Client: The target is the head decoration protein from Pseudomonadota, or possibly one domain of it: MSTQGYPLVPLSMKNEAQHRQALALTTNNAAQGKINVSSQVTLAAGATTTTVKDSRIGATTVISFCPLTADAAAALSGLYVSAQVKGQMTLTHANTASTDRTFAVTFIG

The starting minibinder is: SMSYDELLALAKSEKERGIIRNFYQALMNGMSEKEHRANVENFAKQEPKLADAARRLGRIVLEAVKAQ

Predicted structure:
């Protein structure tokens, strides 16, 4: 995902044709999977848990992880979501000193 | 209070930059002061060569976040 994400469409615009074009673009983007579901998470060094706050997290949101570093890849087998509520999740993982266990994460639902 | 960029300027190595970055992010995501201090000690036990740096930087980062 880009650092800015895909633009949202306002509820109304003075220029109706421009508004329809913005809606069509967003609809076509969504059909191609160009949606604002991605983030990055780095596991807290020296801890067995890491808290992630994101408004896209709901109680039943599906969360997936893609390691972006070798240390993250090594940590993946022991990583799981141990608590999940609206706006926040808790990740449980091995306690290591690595400061570079960075994952791309996605939020679906 | 010190900005994130000013905190990073305190690092004497890339490993120290990683320490600052990681501790700062955890605190900004709501880690309590008590948890932070425990995690710094867990880190220090696992990385004896960086223990003094982790304790020093951990304290500085904590104070910077608290001042925000």
């Amino acid at each position: 995902m880009s650092t800015q994400g895909y633009p949202l469409v306002p509820l109304s615009m003075k220029n109706e044709a421009q508004h329809r074009q913005a809606l069509a673009l967003t609809t076509n983007n969504a059909a191609q999977g160009k949606i604002n579901v991605s983030s990055q998470v780095t596991l807290a060094a020296g801890a067995t848990t890491t808290t992630v706050k994101d408004s896209r997290i709901g109680a039943t949101t599906v969360i997936s992880f893609c390691p972006l570093t070798a240390d993250a890849a090594a940590a993946l087998s022991g990583l799981y979501v141990s608590a999940q509520v609206k706006g926040q999740m808790t990740l449980t993982h091995a306690n290591t000193a690595s400061t570079d266990r960075t994952f791309a994460v996605t939020f679906i639902g | 209070s010190m900005s994130y960029d000013e905190l990073l300027a305190l690092a004497k190595s890339e490993k120290e930059r990683g320490i600052i970055r990681n501790f700062y992010q955890a605190l900004m995501n709501g880690m309590s002061e008590k948890e932070h201090r425990a995690n710094v000690e867990n880190f220090a036990k696992q990385e004896p060569k960086l223990a003094d740096a982790a304790r020093r930087l951990g304290r500085i980062v904590l104070e910077a976040v608290k001042a925000q």

Consultant: All the structures and binding outcomes here are computed predictions, not measurements.

Client: The first trial puts serine in place of the binder's Asn42, a third-helix residue that rests against the target's Gly46 and hydrogen-bonds to its backbone. Would that make a poorer binder?

Consultant: Yes, a much poorer one, by prediction. No reliable bound arrangement emerges. Serine can hydrogen-bond too, but it is shorter and may not reach that target loop.

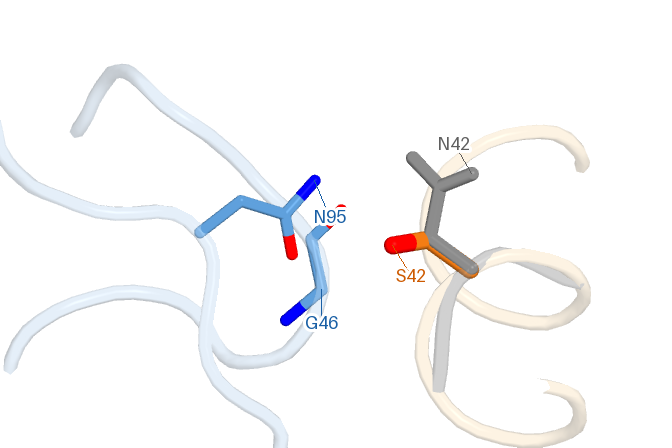
Serine in place of Asn42, overlaid on the earlier pose near target Gly46 and Asn95, with the old side chain gray, the new one orange and target residues blue. The close-ups each come from a single predicted structure, whose polar contacts are dashed; a bond that most other predictions lack is treated as absent in the text.

Client: Next door, the binder's Phe43 lies against the target's Ala97. Is binding lost with proline in place of Phe43?

Consultant: Yes, predicted binding declines sharply, and the binder's placement becomes uncertain. Proline removes the broad aromatic surface and lacks the backbone NH a helix needs, so both packing and helix shape could suffer.

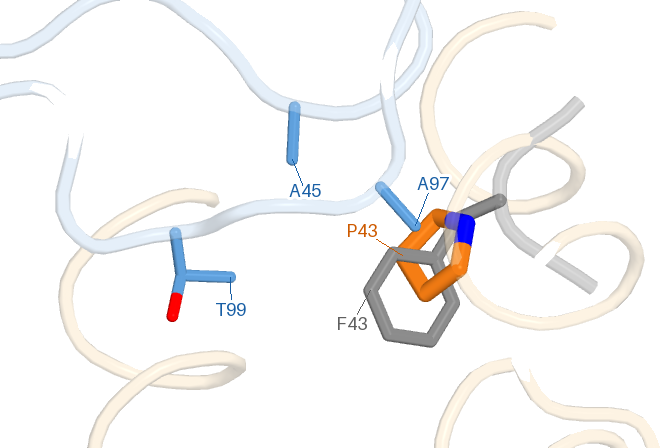
Proline in place of Phe43, overlaid near target Ala45, Ala97 and Thr99.

Client: In the binder's second helix, Asn22 hydrogen-bonds to the backbone of target Leu43 and Ala45 and touches Ala44, Ala45 and Thr99. Gain, loss or no change from valine in place of Asn22?

Consultant: A large predicted loss, with no dependable complex. An amide can both donate and accept hydrogen bonds, which suits exposed loop backbone. Valine's side chain does neither, probably leaving those groups without a partner.

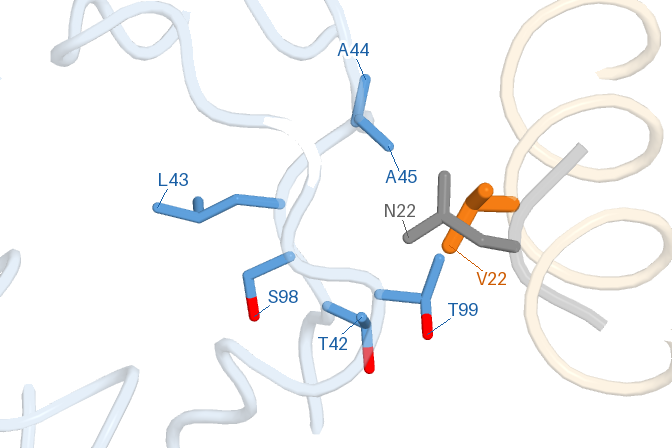
Valine in place of Asn22, with target Leu43, Ala44, Ala45 and Thr99.

Client: The binder's Gly18, a turn earlier in that helix, just grazes the target's Thr99. What is the verdict on serine in place of Gly18?

Consultant: Strongly detrimental in the prediction, which no longer settles on a binding mode. So light a contact explains little, but glycine may matter because it leaves room for the target loop.

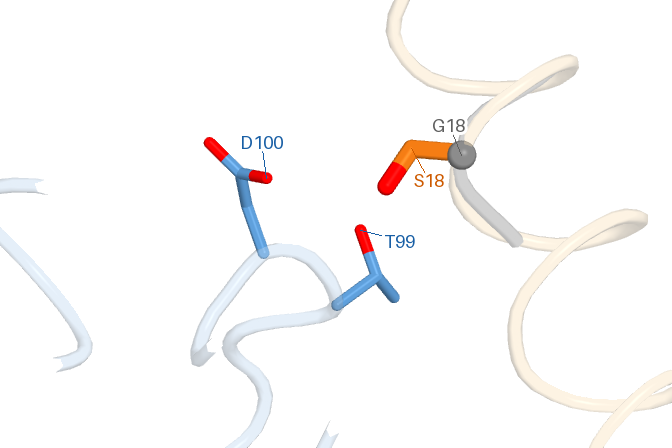
Serine in place of Gly18, overlaid near target Thr99 and Asp100.

Client: Back to the binder's Asn42 and its bond to the target's Gly46 backbone. With aspartate in place of Asn42, does the variant bind less well than the best design so far?

Consultant: Yes, it is expected to bind far less well, and its position on the target is unclear. Aspartate keeps the size but adds a negative charge and cannot donate a hydrogen bond. Together with serine, that suggests a need for both reach and a neutral donor.

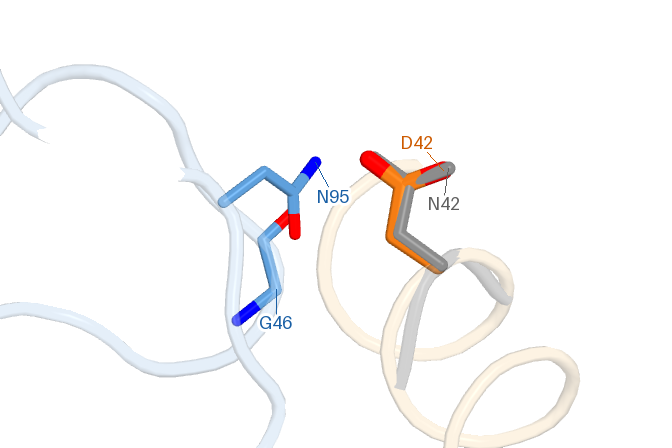
Aspartate in place of Asn42, overlaid near target Gly46 and Asn95.

Client: The binder's Gln25, in the second helix, brushes Thr42 on a target strand. Does asparagine in place of Gln25 strengthen the hold?

Consultant: No, modelled binding gets much weaker, and no convincing complex forms. The amide survives on a chain one carbon shorter, so reach may matter, though the faint original contact hardly accounts for such a drop.

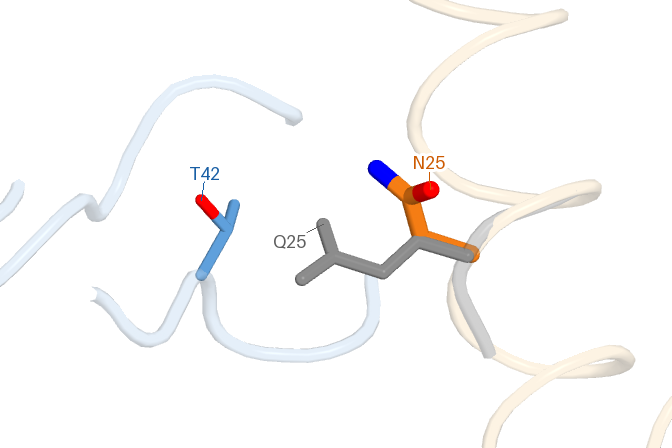
Asparagine in place of Gln25, overlaid near target Thr42.

Client: Further along that helix, the binder's Asn29 lightly touches the target's Thr51 and Lys53. Suppose glutamine were in place of Asn29. Would the binder be poorer?

Consultant: Yes, this design is predicted to become far poorer, with no trustworthy placement. The longer side chain may fit badly in these surroundings, but the contacts offer no clear explanation.

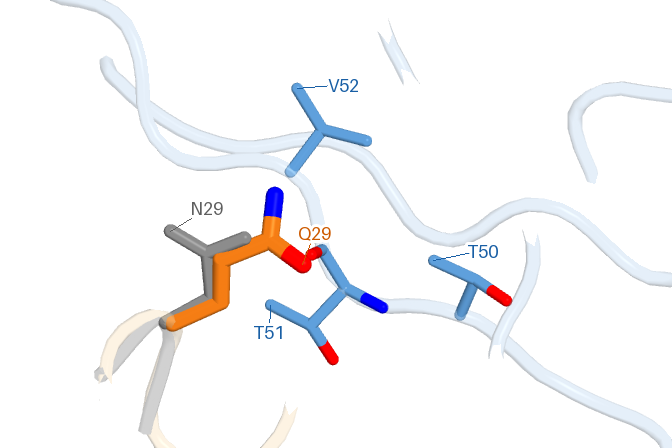
Glutamine in place of Asn29, overlaid near target Thr50, Thr51 and Val52.

Client: The binder's Gln46, in the third helix, hydrogen-bonds to target Asn95 and the backbone of Ala97, while lying against Thr96 and Ala97. Is binding lost with histidine in place of Gln46?

Consultant: Yes, computed binding falls steeply, leaving the bound arrangement in doubt. A rigid ring probably cannot follow this loop as a long, flexible side chain can.

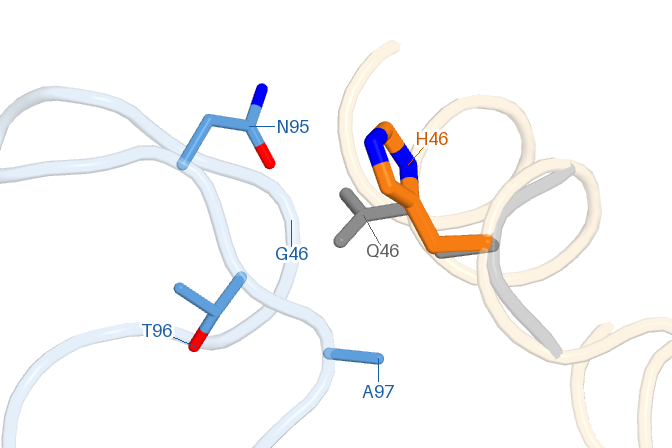
Histidine in place of Gln46, overlaid near target Asn95, Thr96 and Ala97.

Client: And threonine in place of Gln46, facing the same target residues, Asn95 to Ala97: gain, loss or no change?

Consultant: A heavy loss in the prediction, again without a reliable complex. Threonine is short and branches next to the backbone, so it likely falls short of the loop and suits the helix less well.

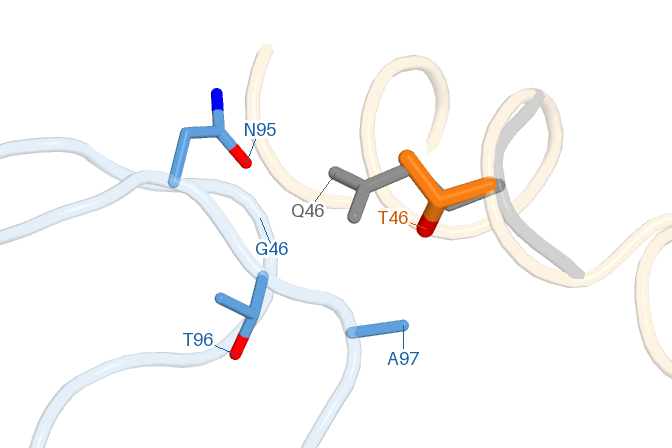
Threonine in place of Gln46, overlaid near target Asn95, Thr96 and Ala97.

Client: Returning to the binder's Gly18, which skims the target's Thr99, what is the verdict on histidine in place of Gly18?

Consultant: Severely detrimental to predicted binding, and the binder finds no definite seat. If space is tight here, a whole ring would plausibly crowd the target.

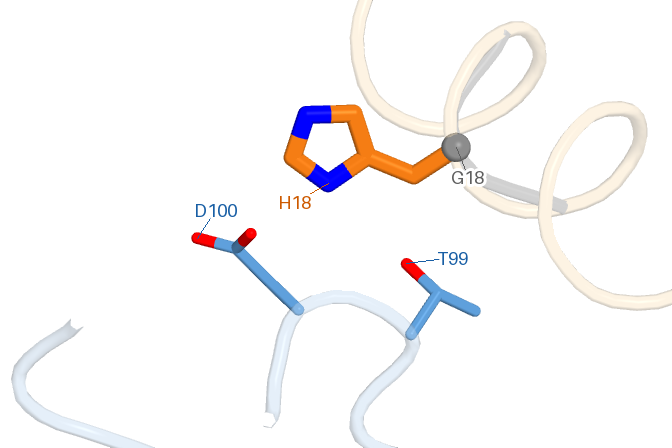
Histidine in place of Gly18, overlaid near target Thr99 and Asp100.

Client: With threonine in place of Gly18, at that same spot by the target's Thr99, does the variant bind less well than the best design so far?

Consultant: Yes, far less well as modelled, with its placement unresolved. Small, branched and bulky replacements have all fared badly, which suggests there is little room for any side chain.

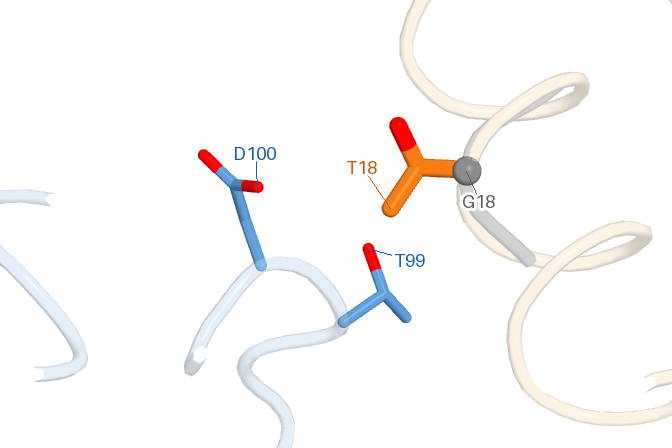
Threonine in place of Gly18, overlaid near target Thr99 and Asp100.

Client: Consider methionine in place of Gln46, the binder residue that hydrogen-bonds to the target's Asn95 and Ala97. Does it strengthen the hold?

Consultant: Yes, it strengthens predicted binding, and this becomes the best design so far. Met46 gives up those hydrogen bonds and nestles against target Asn95, Thr96 and Ala97, while the binder's Phe43 gains contact with target Ala45. Methionine is long, unbranched and flexible like glutamine, and unlike histidine or threonine. Shape therefore seems to count for more here than hydrogen bonding.

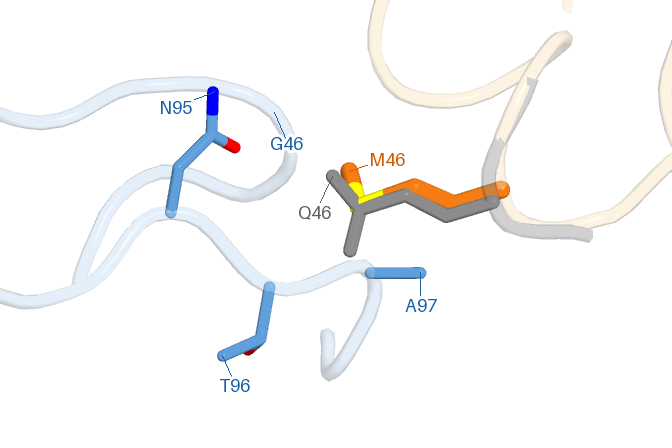
Methionine in place of Gln46, with target Asn95, Thr96 and Ala97.

Client: With Met46 carried forward, the binder's Phe43 touches both Ala45 and Ala97 of the target. Would leucine in place of Phe43 make a poorer binder?

Consultant: Yes, a far poorer one in the prediction, with no settled complex. Leucine is hydrophobic and comfortable in helices, so helix disruption of the proline kind cannot be the whole story. The large, flat ring is probably needed to span the two target loops.

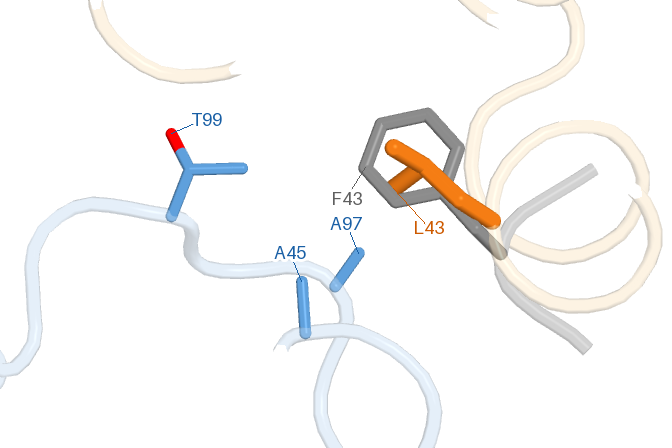
Leucine in place of Phe43, with target Ala45, Ala97 and Thr99.

Client: The binder's Met28, in the second helix, makes no consistent contact with the target. Is binding lost with glutamate in place of Met28?

Consultant: No, predicted binding improves, so Glu28 joins Met46 in the best design so far. The glutamate only just reaches the target's Lys53. Attraction between opposite charges may help, but the contact is too slight to establish the reason.

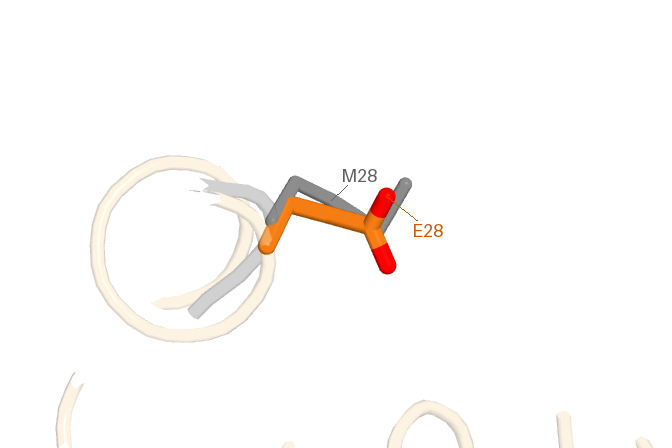
Glutamate in place of Met28, with no target residue near enough to be drawn.

Client: The binder's Asn22 still hydrogen-bonds to the backbone of target Leu43 and Ala45 and rests on Ala44, Ala45 and Thr99. Gain, loss or no change from isoleucine in place of Asn22?

Consultant: A large computed loss, and no credible bound arrangement. Isoleucine offers more nonpolar surface than valine, yet that apparently cannot make up for the missing hydrogen bonds.

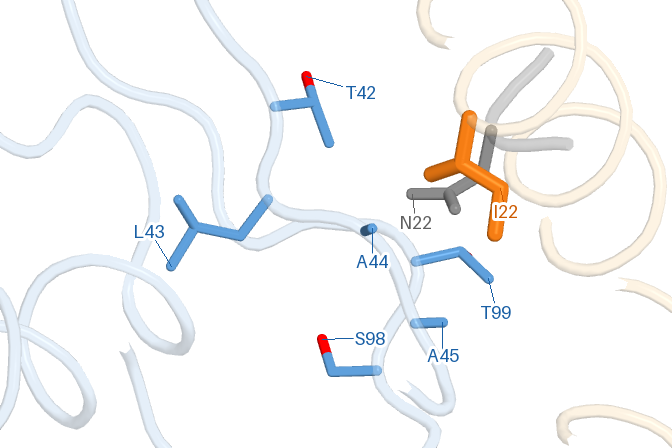
Isoleucine in place of Asn22, with target Leu43, Ala44, Ala45 and Thr99.

Client: In the design carrying Glu28 and Met46, the binder's Asn29 lies against the target's Thr51 and hydrogen-bonds to its backbone. What is the verdict on glutamine in place of Asn29 now?

Consultant: Beneficial in the prediction, and it is kept. Gln29 rests on target Val41 and hydrogen-bonds to the backbone of Thr42, while its own backbone bonds to that of Lys53. The binder's Gln25 now touches and hydrogen-bonds to target Thr42, and Asn22 adds a bond to the target's Thr99 backbone. The binder's Asn39 loses contact with target Gly46 and Ala47.

This same mutation was very harmful in the starting design. Perhaps Met46, Glu28 or both seat the binder so that the longer amide can reach a neighbouring strand, though the trials do not separate their roles.

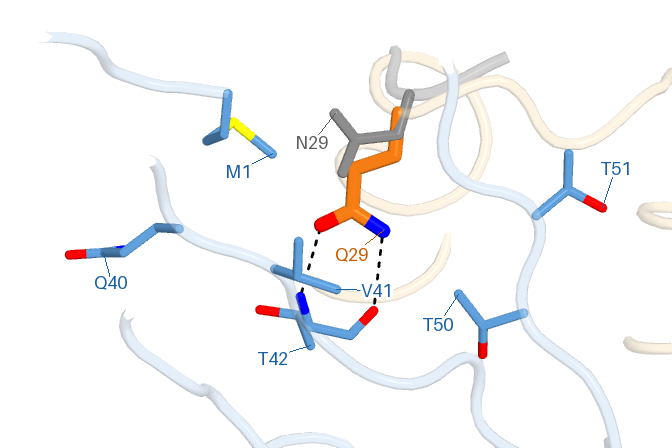
Glutamine in place of Asn29, with the old binder overlaid on the new pose near target Val41, Thr42 and Thr51.

Client: Which design is best overall?

Consultant: The one combining Glu28, Gln29 and Met46. It is predicted to bind far better than the start, with a confidently modelled interface. Its sequence is: SMSYDELLALAKSEKERGIIRNFYQALEQGMSEKEHRANVENFAKMEPKLADAARRLGRIVLEAVKAQ

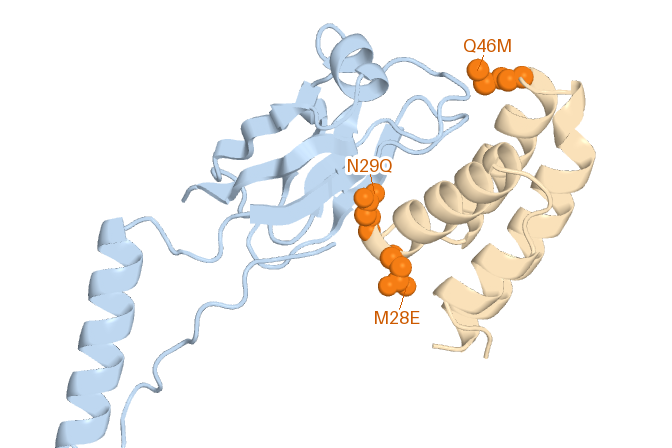
The whole final complex, with the target pale blue, the binder pale orange and the mutated side chains as orange spheres.

Client: So what does this target want from a binder?

Consultant: The predictions favor neutral amides facing its exposed backbone. On the binder, that means Asn22 for target Leu43, Ala45 and Thr99, and Asn42 for target Gly46. They favor the longer glutamine at binder positions 25 and 29, facing target Thr42, though Gln29 helps only with Glu28 and Met46 already present.

For packing, they favor the binder's aromatic Phe43 across target Ala45 and Ala97, and the long, flexible Met46 along target Asn95 to Ala97. Glutamate is preferred to methionine at position 28, at the edge of the interface. The binder's Met31 also touches target Thr50 and Thr51, Glu35 hydrogen-bonds to Thr51, and Glu47 touches Ala97, but none of these was varied.

The predictions argue against adding a side chain at binder position 18, branched hydrophobic residues at 22, shortening 25, serine or aspartate at 42, proline or leucine at 43, and histidine or threonine at 46.